# Designing a minibinder against a DUF3293 protein

The target was a DUF3293 domain-containing protein from Pseudomonadota, and the sequence used may be just one domain of it. The site combined an alanine-rich helix, a neighboring stretch of loop and strand bearing proline and methionine side chains, and several charged residues.

Target sequence: MASAIDAETLRAYRETHYRVLGDMPMTLRIDQPSAALAALHRALGVGCSAFITAANPFSQRCDDAANARRQLALAQDINALGLHAIEAAGEHPDNGWPAEPSFLVPGLPLAEARALGQTYQQNAVVWSGADAVPRLVLLR

Starting binder, 92 residues: MKKKKAEKIIEEVLEKYKDWINLVIKEFILRGLEKSEIEIPFRGKDGDEYSVKIELRNEGDHYTMTIWVKKNPKDGNFDDDEPFTFRLTPPT

The two are predicted to dock like this:
């Protein structure tokens, strides 16, 4: 299926290090199984997780204050679903972009992850199921 | 970074995150993975900021844990620092 997202942007998403902060820190990579993610799922009793952001809609850079307001709204939406938003950041190793504030959301089903990503004008979300393999999920 | 300083930071990281790292090692072995990594931002007792990368590896007949430490890394690249490698005994 053809995507509206250009190839350079897709390549950047796949090269990104998806860093999870806090008490169970880890770095996720697209299509790479993660023992840390599996351990987090087991510790929290969930079978999936989403790595999502509201920052920089459609990969267009916004100022920090605008992104902070978007991230606050996203965190409130996540909490309204009864879930916890773990502080995270997407960081590309080579392209000079500043780290993008994000959340890991244990227990967020794929359909809800897609819906939140669409609400916040994102090109993609990262979602992991029972195999603890982060997958790039395109929204456009 | 001097080897002695890196060893102290590794000791501090392992002490703070030992339970978490042990859970990850157990899951790594349980799932039969070949390689997995953790990256931990860490503030040392010296007050400085570090990035600590831990790589778990199935070597075939044993498992290893390799740890790199970088002080305030500018690009996140660990290739130039000498790592510390440990042979793991699988937990029971």

All structures and outcomes here were computed, not measured, and real binding may differ.

In the starting model, the binder's first helix lay across the site. Its Y17 touched target P25, while its W20 sat among target M24, P25, M26, A36, A39 and L40 and hydrogen-bonded to the P25 backbone. Binder V24, E27, F28 and R31 followed the target helix, with E27 forming a salt bridge to R42. From the binder's first strand, E39 paired with target R19.

Each mutant was built on the best design so far, called the working design, and compared with it. Replacements always refer to the binder.

## The proline patch and the alanine-rich helix

The I40F mutant was predicted to bind more tightly. Both side chains at this first-strand position rested on target P25, but an aromatic ring offers proline a broader, flatter surface, which may explain the gain. Binder R31 also picked up a hydrogen bond to the backbone of target D131. I40F entered the working design.

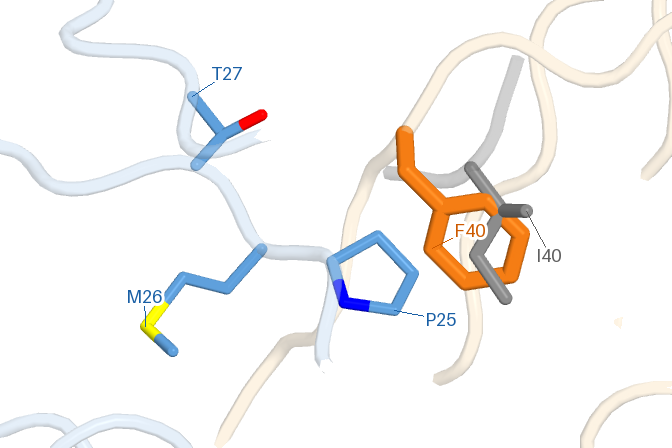
I40F beside target P25, M26 and T27, with the old side chain gray, the new one orange and target residues blue. Only one of the repeated predictions is pictured each time, with dashes for its possible hydrogen bonds; the text follows the consensus of the predictions, so the two can differ.

With V24A/L33M/S36N, predicted affinity fell sharply. All the original residues had met target A35: binder V24 from the helix, where it also touched A36, L33 from the following loop, and S36 through a hydrogen bond to the A35 backbone. The mutant could not be placed reliably, so no single replacement could be blamed, and none was kept.

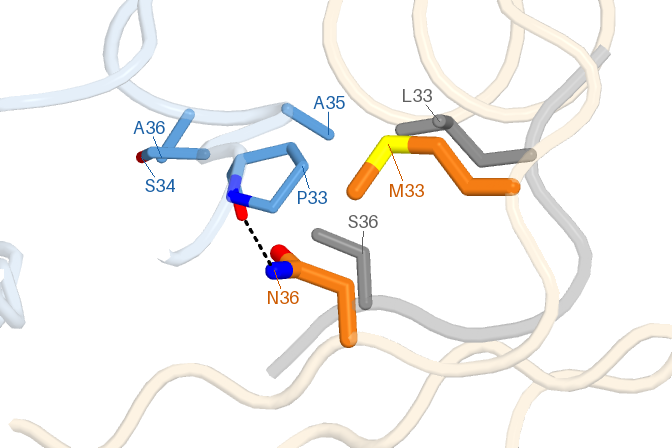
S36N and L33M near target P33, S34, A35 and A36.

E27L was predicted to destabilize the complex severely. The binder's helical glutamate had lain against target A38 and A39 while pairing with R42, and the leucine version gave no trustworthy binding mode. Leucine could in principle cover the alanines but cannot form a salt bridge, so the lost charge was the likely cause. E27 stayed.

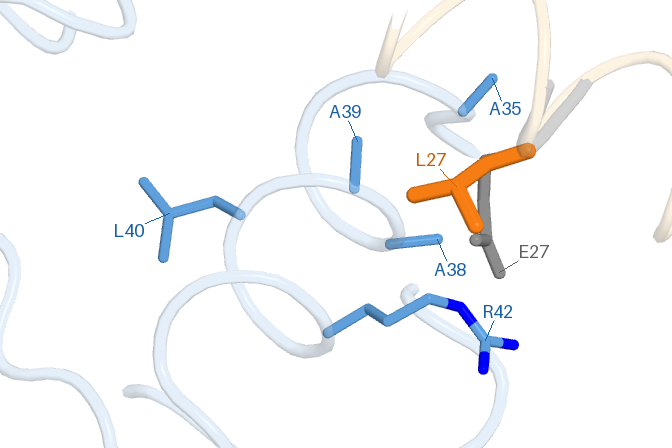
E27L, laid onto the earlier design's pose, with target A35, A38, A39, L40 and R42.

Computed binding also dropped steeply for E27L/F40Y/P41I, which was discarded. Besides removing the salt bridge, it added a hydroxyl to the ring on target P25 and replaced a first-strand proline that had only grazed target L21. Its placement was again uncertain. Because E27L alone had done comparable damage, this said little about the other replacements, except that they did not rescue it.

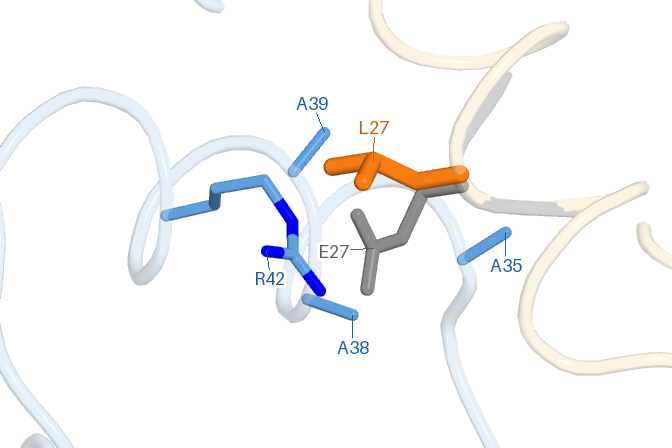
E27L, overlaid on the earlier design's pose, near target A35, A38, A39 and R42.

The F40S mutant was predicted to bind more weakly. Serine still reached target P25, and binder L33 gained contact with target P33, but the backbone hydrogen bond between binder E39 and target T27 disappeared. A large nonpolar side chain probably covered the proline better and helped seat the adjoining strand. F40 was retained.

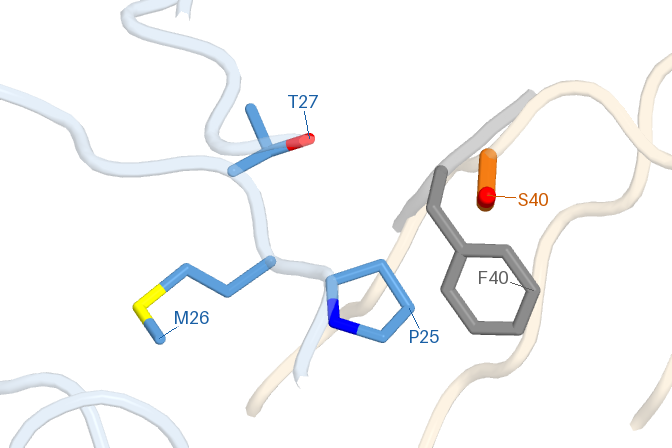
F40S with target P25, M26 and T27.

## The binder's loop and strands

Predicted affinity rose with L33M/P41D/S51R. In the loop, methionine kept leucine's contact with target A35 and extended to P33. Binder D41 made no lasting contact, whereas proline had brushed target L21. On the second strand, R51 formed a salt bridge with target E91 that serine had not offered, although it also approached the like-charged R19.

The added packing and the ion pair were both plausible contributors, but their effects were not separated. All three replacements joined the working design.

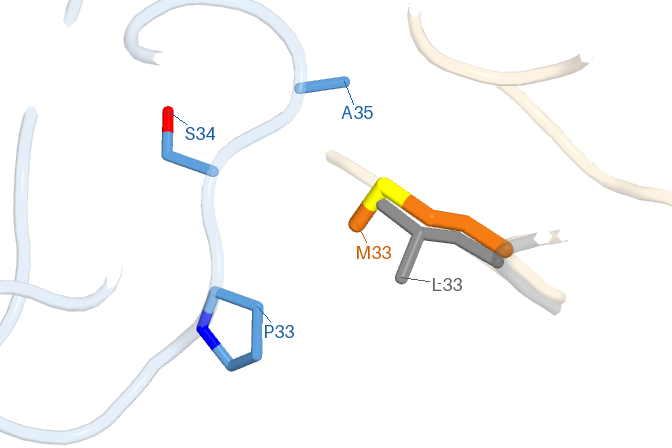
L33M next to target P33, S34 and A35.

N22S/S36N/K74E was predicted to be neutral and was not adopted. Binder positions 22, in the helix, and 74, in a loop, had no stable target contact before or after. N36 kept serine's hydrogen bond to the target A35 backbone, added one to P33, and packed against S34 and A35. Binder I38 gained target A36, but F28 lost A35 and M33 lost P33, so the changes may have canceled out.

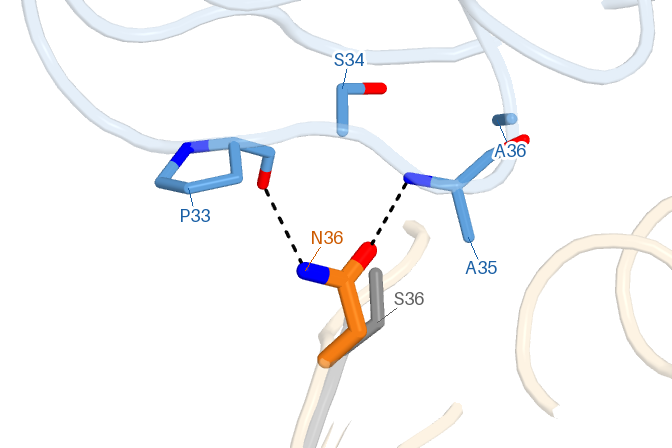
S36N alongside target P33, S34, A35 and A36.

## The methionine patch and the helix rim

W20F left computed binding about the same. Phenylalanine kept target M24, P25 and A36, but gave up M26, A39, L40 and the hydrogen bond that tryptophan's ring NH can donate to the P25 backbone. Binder L23 now touched target A39 and A43, and I38 touched A36, perhaps compensating for the smaller ring. The working design kept W20.

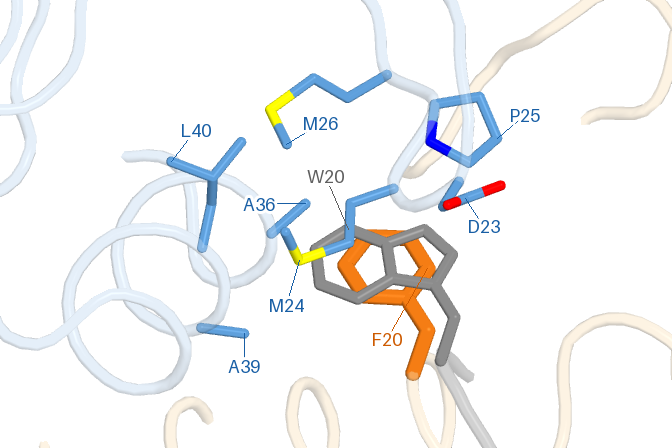
W20F among target D23, M24, P25, M26, A36, A39 and L40.

K5T/W20F/T92N likewise made no appreciable difference to predicted affinity and was set aside. Binder positions 5 and 92 did not engage the target in either form. F20 made the same contacts as before, L23 again reached target A39 and A43, and this time I38 met M26. This reinforced the idea that the tryptophan's hydrogen bond was dispensable.

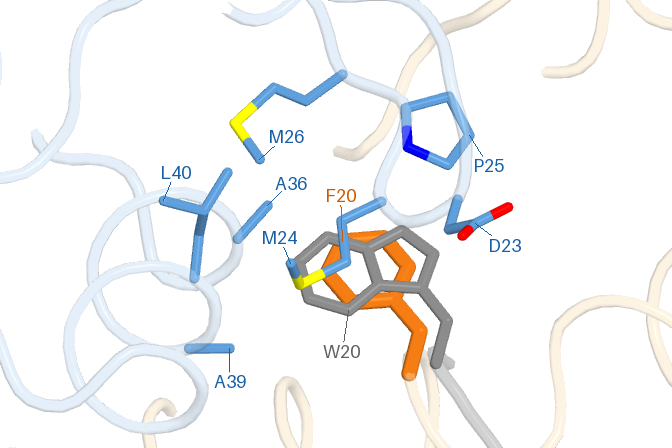
W20F in the triple mutant, with target D23, M24, P25, M26, A36, A39 and L40.

On its own, S36N was predicted to be neutral. Asparagine hydrogen-bonded to the backbones of target P33 and A35, where serine had reached only A35, and also packed against A35. However, binder F28 lost its contact with A35, and E27 its packing against target R42. The extra hydrogen bond brought no net benefit, and S36 remained.

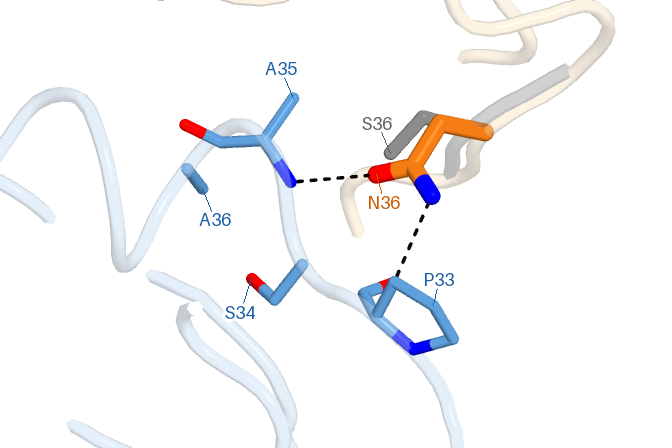
The single replacement S36N near target P33, S34, A35 and A36.

The L30E mutant was predicted to bind about as tightly as the working design. Leucine at this helix position had made no sustained contact. Glutamate formed a salt bridge with target R42, and binder I38 touched target A36. Since R42 already had binder E27 as a partner, another acid may have had little to add, and it was not kept.

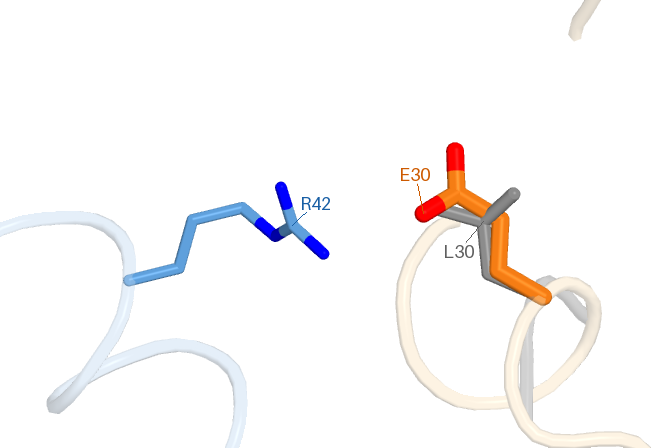
L30E and target R42.

W20V was predicted to be strongly deleterious and was dropped. The tryptophan had spanned the nonpolar surface from target M24 to L40, and with valine no dependable complex emerged. Given that phenylalanine was tolerated, valine was probably too short to fill this space, despite being hydrophobic.

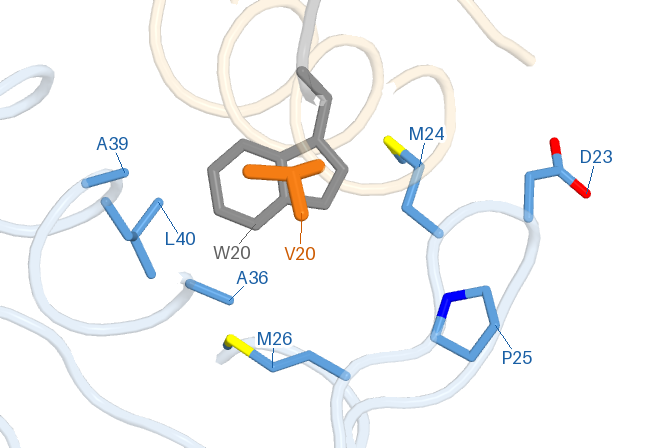
W20V with target D23, M24, P25, M26, A36, A39 and L40.

## The helix contact and its surroundings

Computed binding was essentially unchanged by V24A, which was not carried forward. Valine had packed against target A35 and A36, while alanine only skimmed those residues and A39. Binder I38 gained contact with A36, possibly making up the difference.

V24A and S36N had thus each been tolerated alone in a design containing M33. The steep predicted loss for V24A/L33M/S36N may therefore have come from the combination, or from the earlier background lacking D41 and R51.

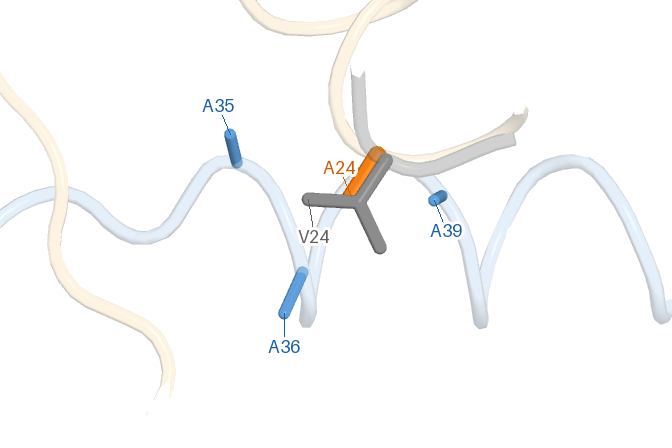
V24A facing target A35, A36 and A39.

D75S was predicted to neither stabilize nor destabilize the complex. Neither residue at this binder loop position held a target contact, so a neutral result was unsurprising, even though binder I38 again touched target A36. D75 stayed.

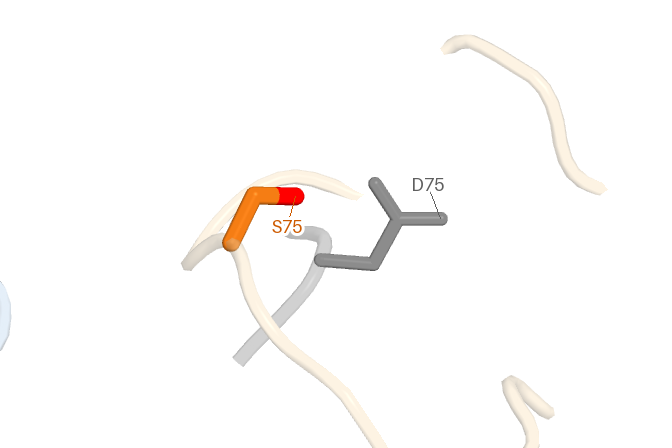
D75S, with no target residue near enough to draw.

Predicted affinity fell with V24M/M33I/R51Q. Binder M24 kept target A36 but lost A35, I33 preserved methionine's contacts with target P33 and A35, and Q51 lost the salt bridge to target E91. Binder L23 and I38 gained target A39 and M26 respectively, but the backbone bond from binder E39 to target T27 vanished. Losing the ion pair and the strand contact could explain the decline, as could a poor fit of the longer residue at 24. None of these replacements was isolated or kept.

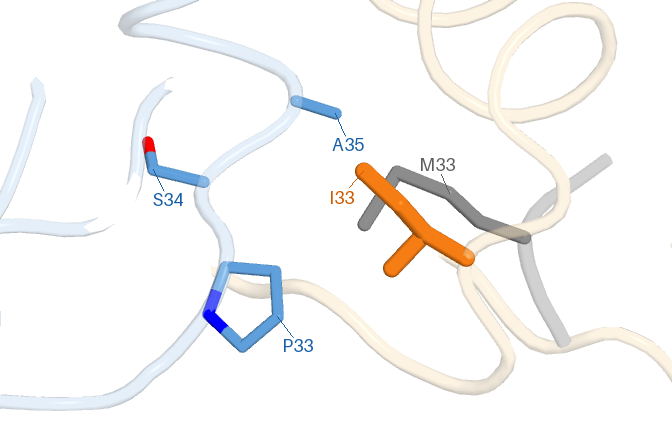
M33I beside target P33, S34 and A35.

The Y17N mutant was predicted to bind much more weakly and was rejected. The helical tyrosine had rested on target P25, whereas asparagine made no stable contact and the binder adopted a different pose. That ring had probably helped fix the binder's orientation, despite its small footprint.

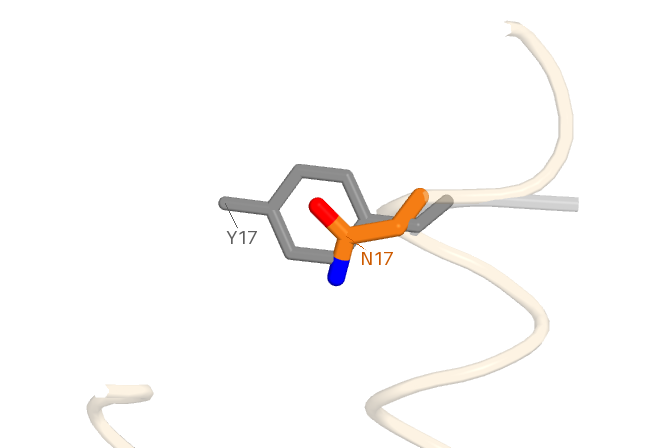
Y17N, with the old binder laid onto the new pose and no target residue near enough to draw.

## What the target wants from a binder

The best design was L33M/I40F/P41D/S51R. It had a confidently modelled interface and was predicted to bind more tightly than the starting binder.

Final sequence: MKKKKAEKIIEEVLEKYKDWINLVIKEFILRGMEKSEIEFDFRGKDGDEYRVKIELRNEGDHYTMTIWVKKNPKDGNFDDDEPFTFRLTPPT

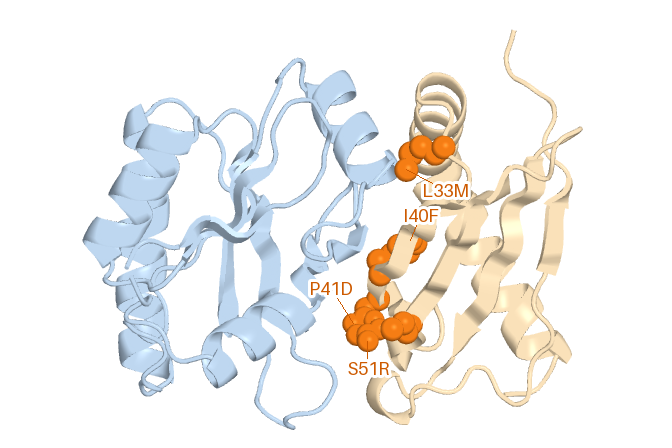
The final complex, with the target pale blue, the binder pale orange and side chains that differ from the start as orange spheres.

The predictions favored aromatic rings around target P25: tyrosine at binder position 17, tryptophan or phenylalanine at 20, and phenylalanine at 40. They also favored glutamate at binder 27, lying across the target's alanines to reach R42. Methionine at binder 33 and arginine at 51, facing target P33 and E91, were supported only as part of a group with D41. Both mutants that lost the backbone bond between binder E39 and target T27 were predicted to bind more weakly, suggesting it was worth preserving.

Binder position 24 accepted valine or alanine, and 36 serine or asparagine, at least when changed separately. An additional acid near target R42 and replacements away from the interface offered no predicted gain. The models argued against shrinking the aromatics to small aliphatic or polar residues, trading binder E27 for leucine, and changing several contacts with target A35 at once.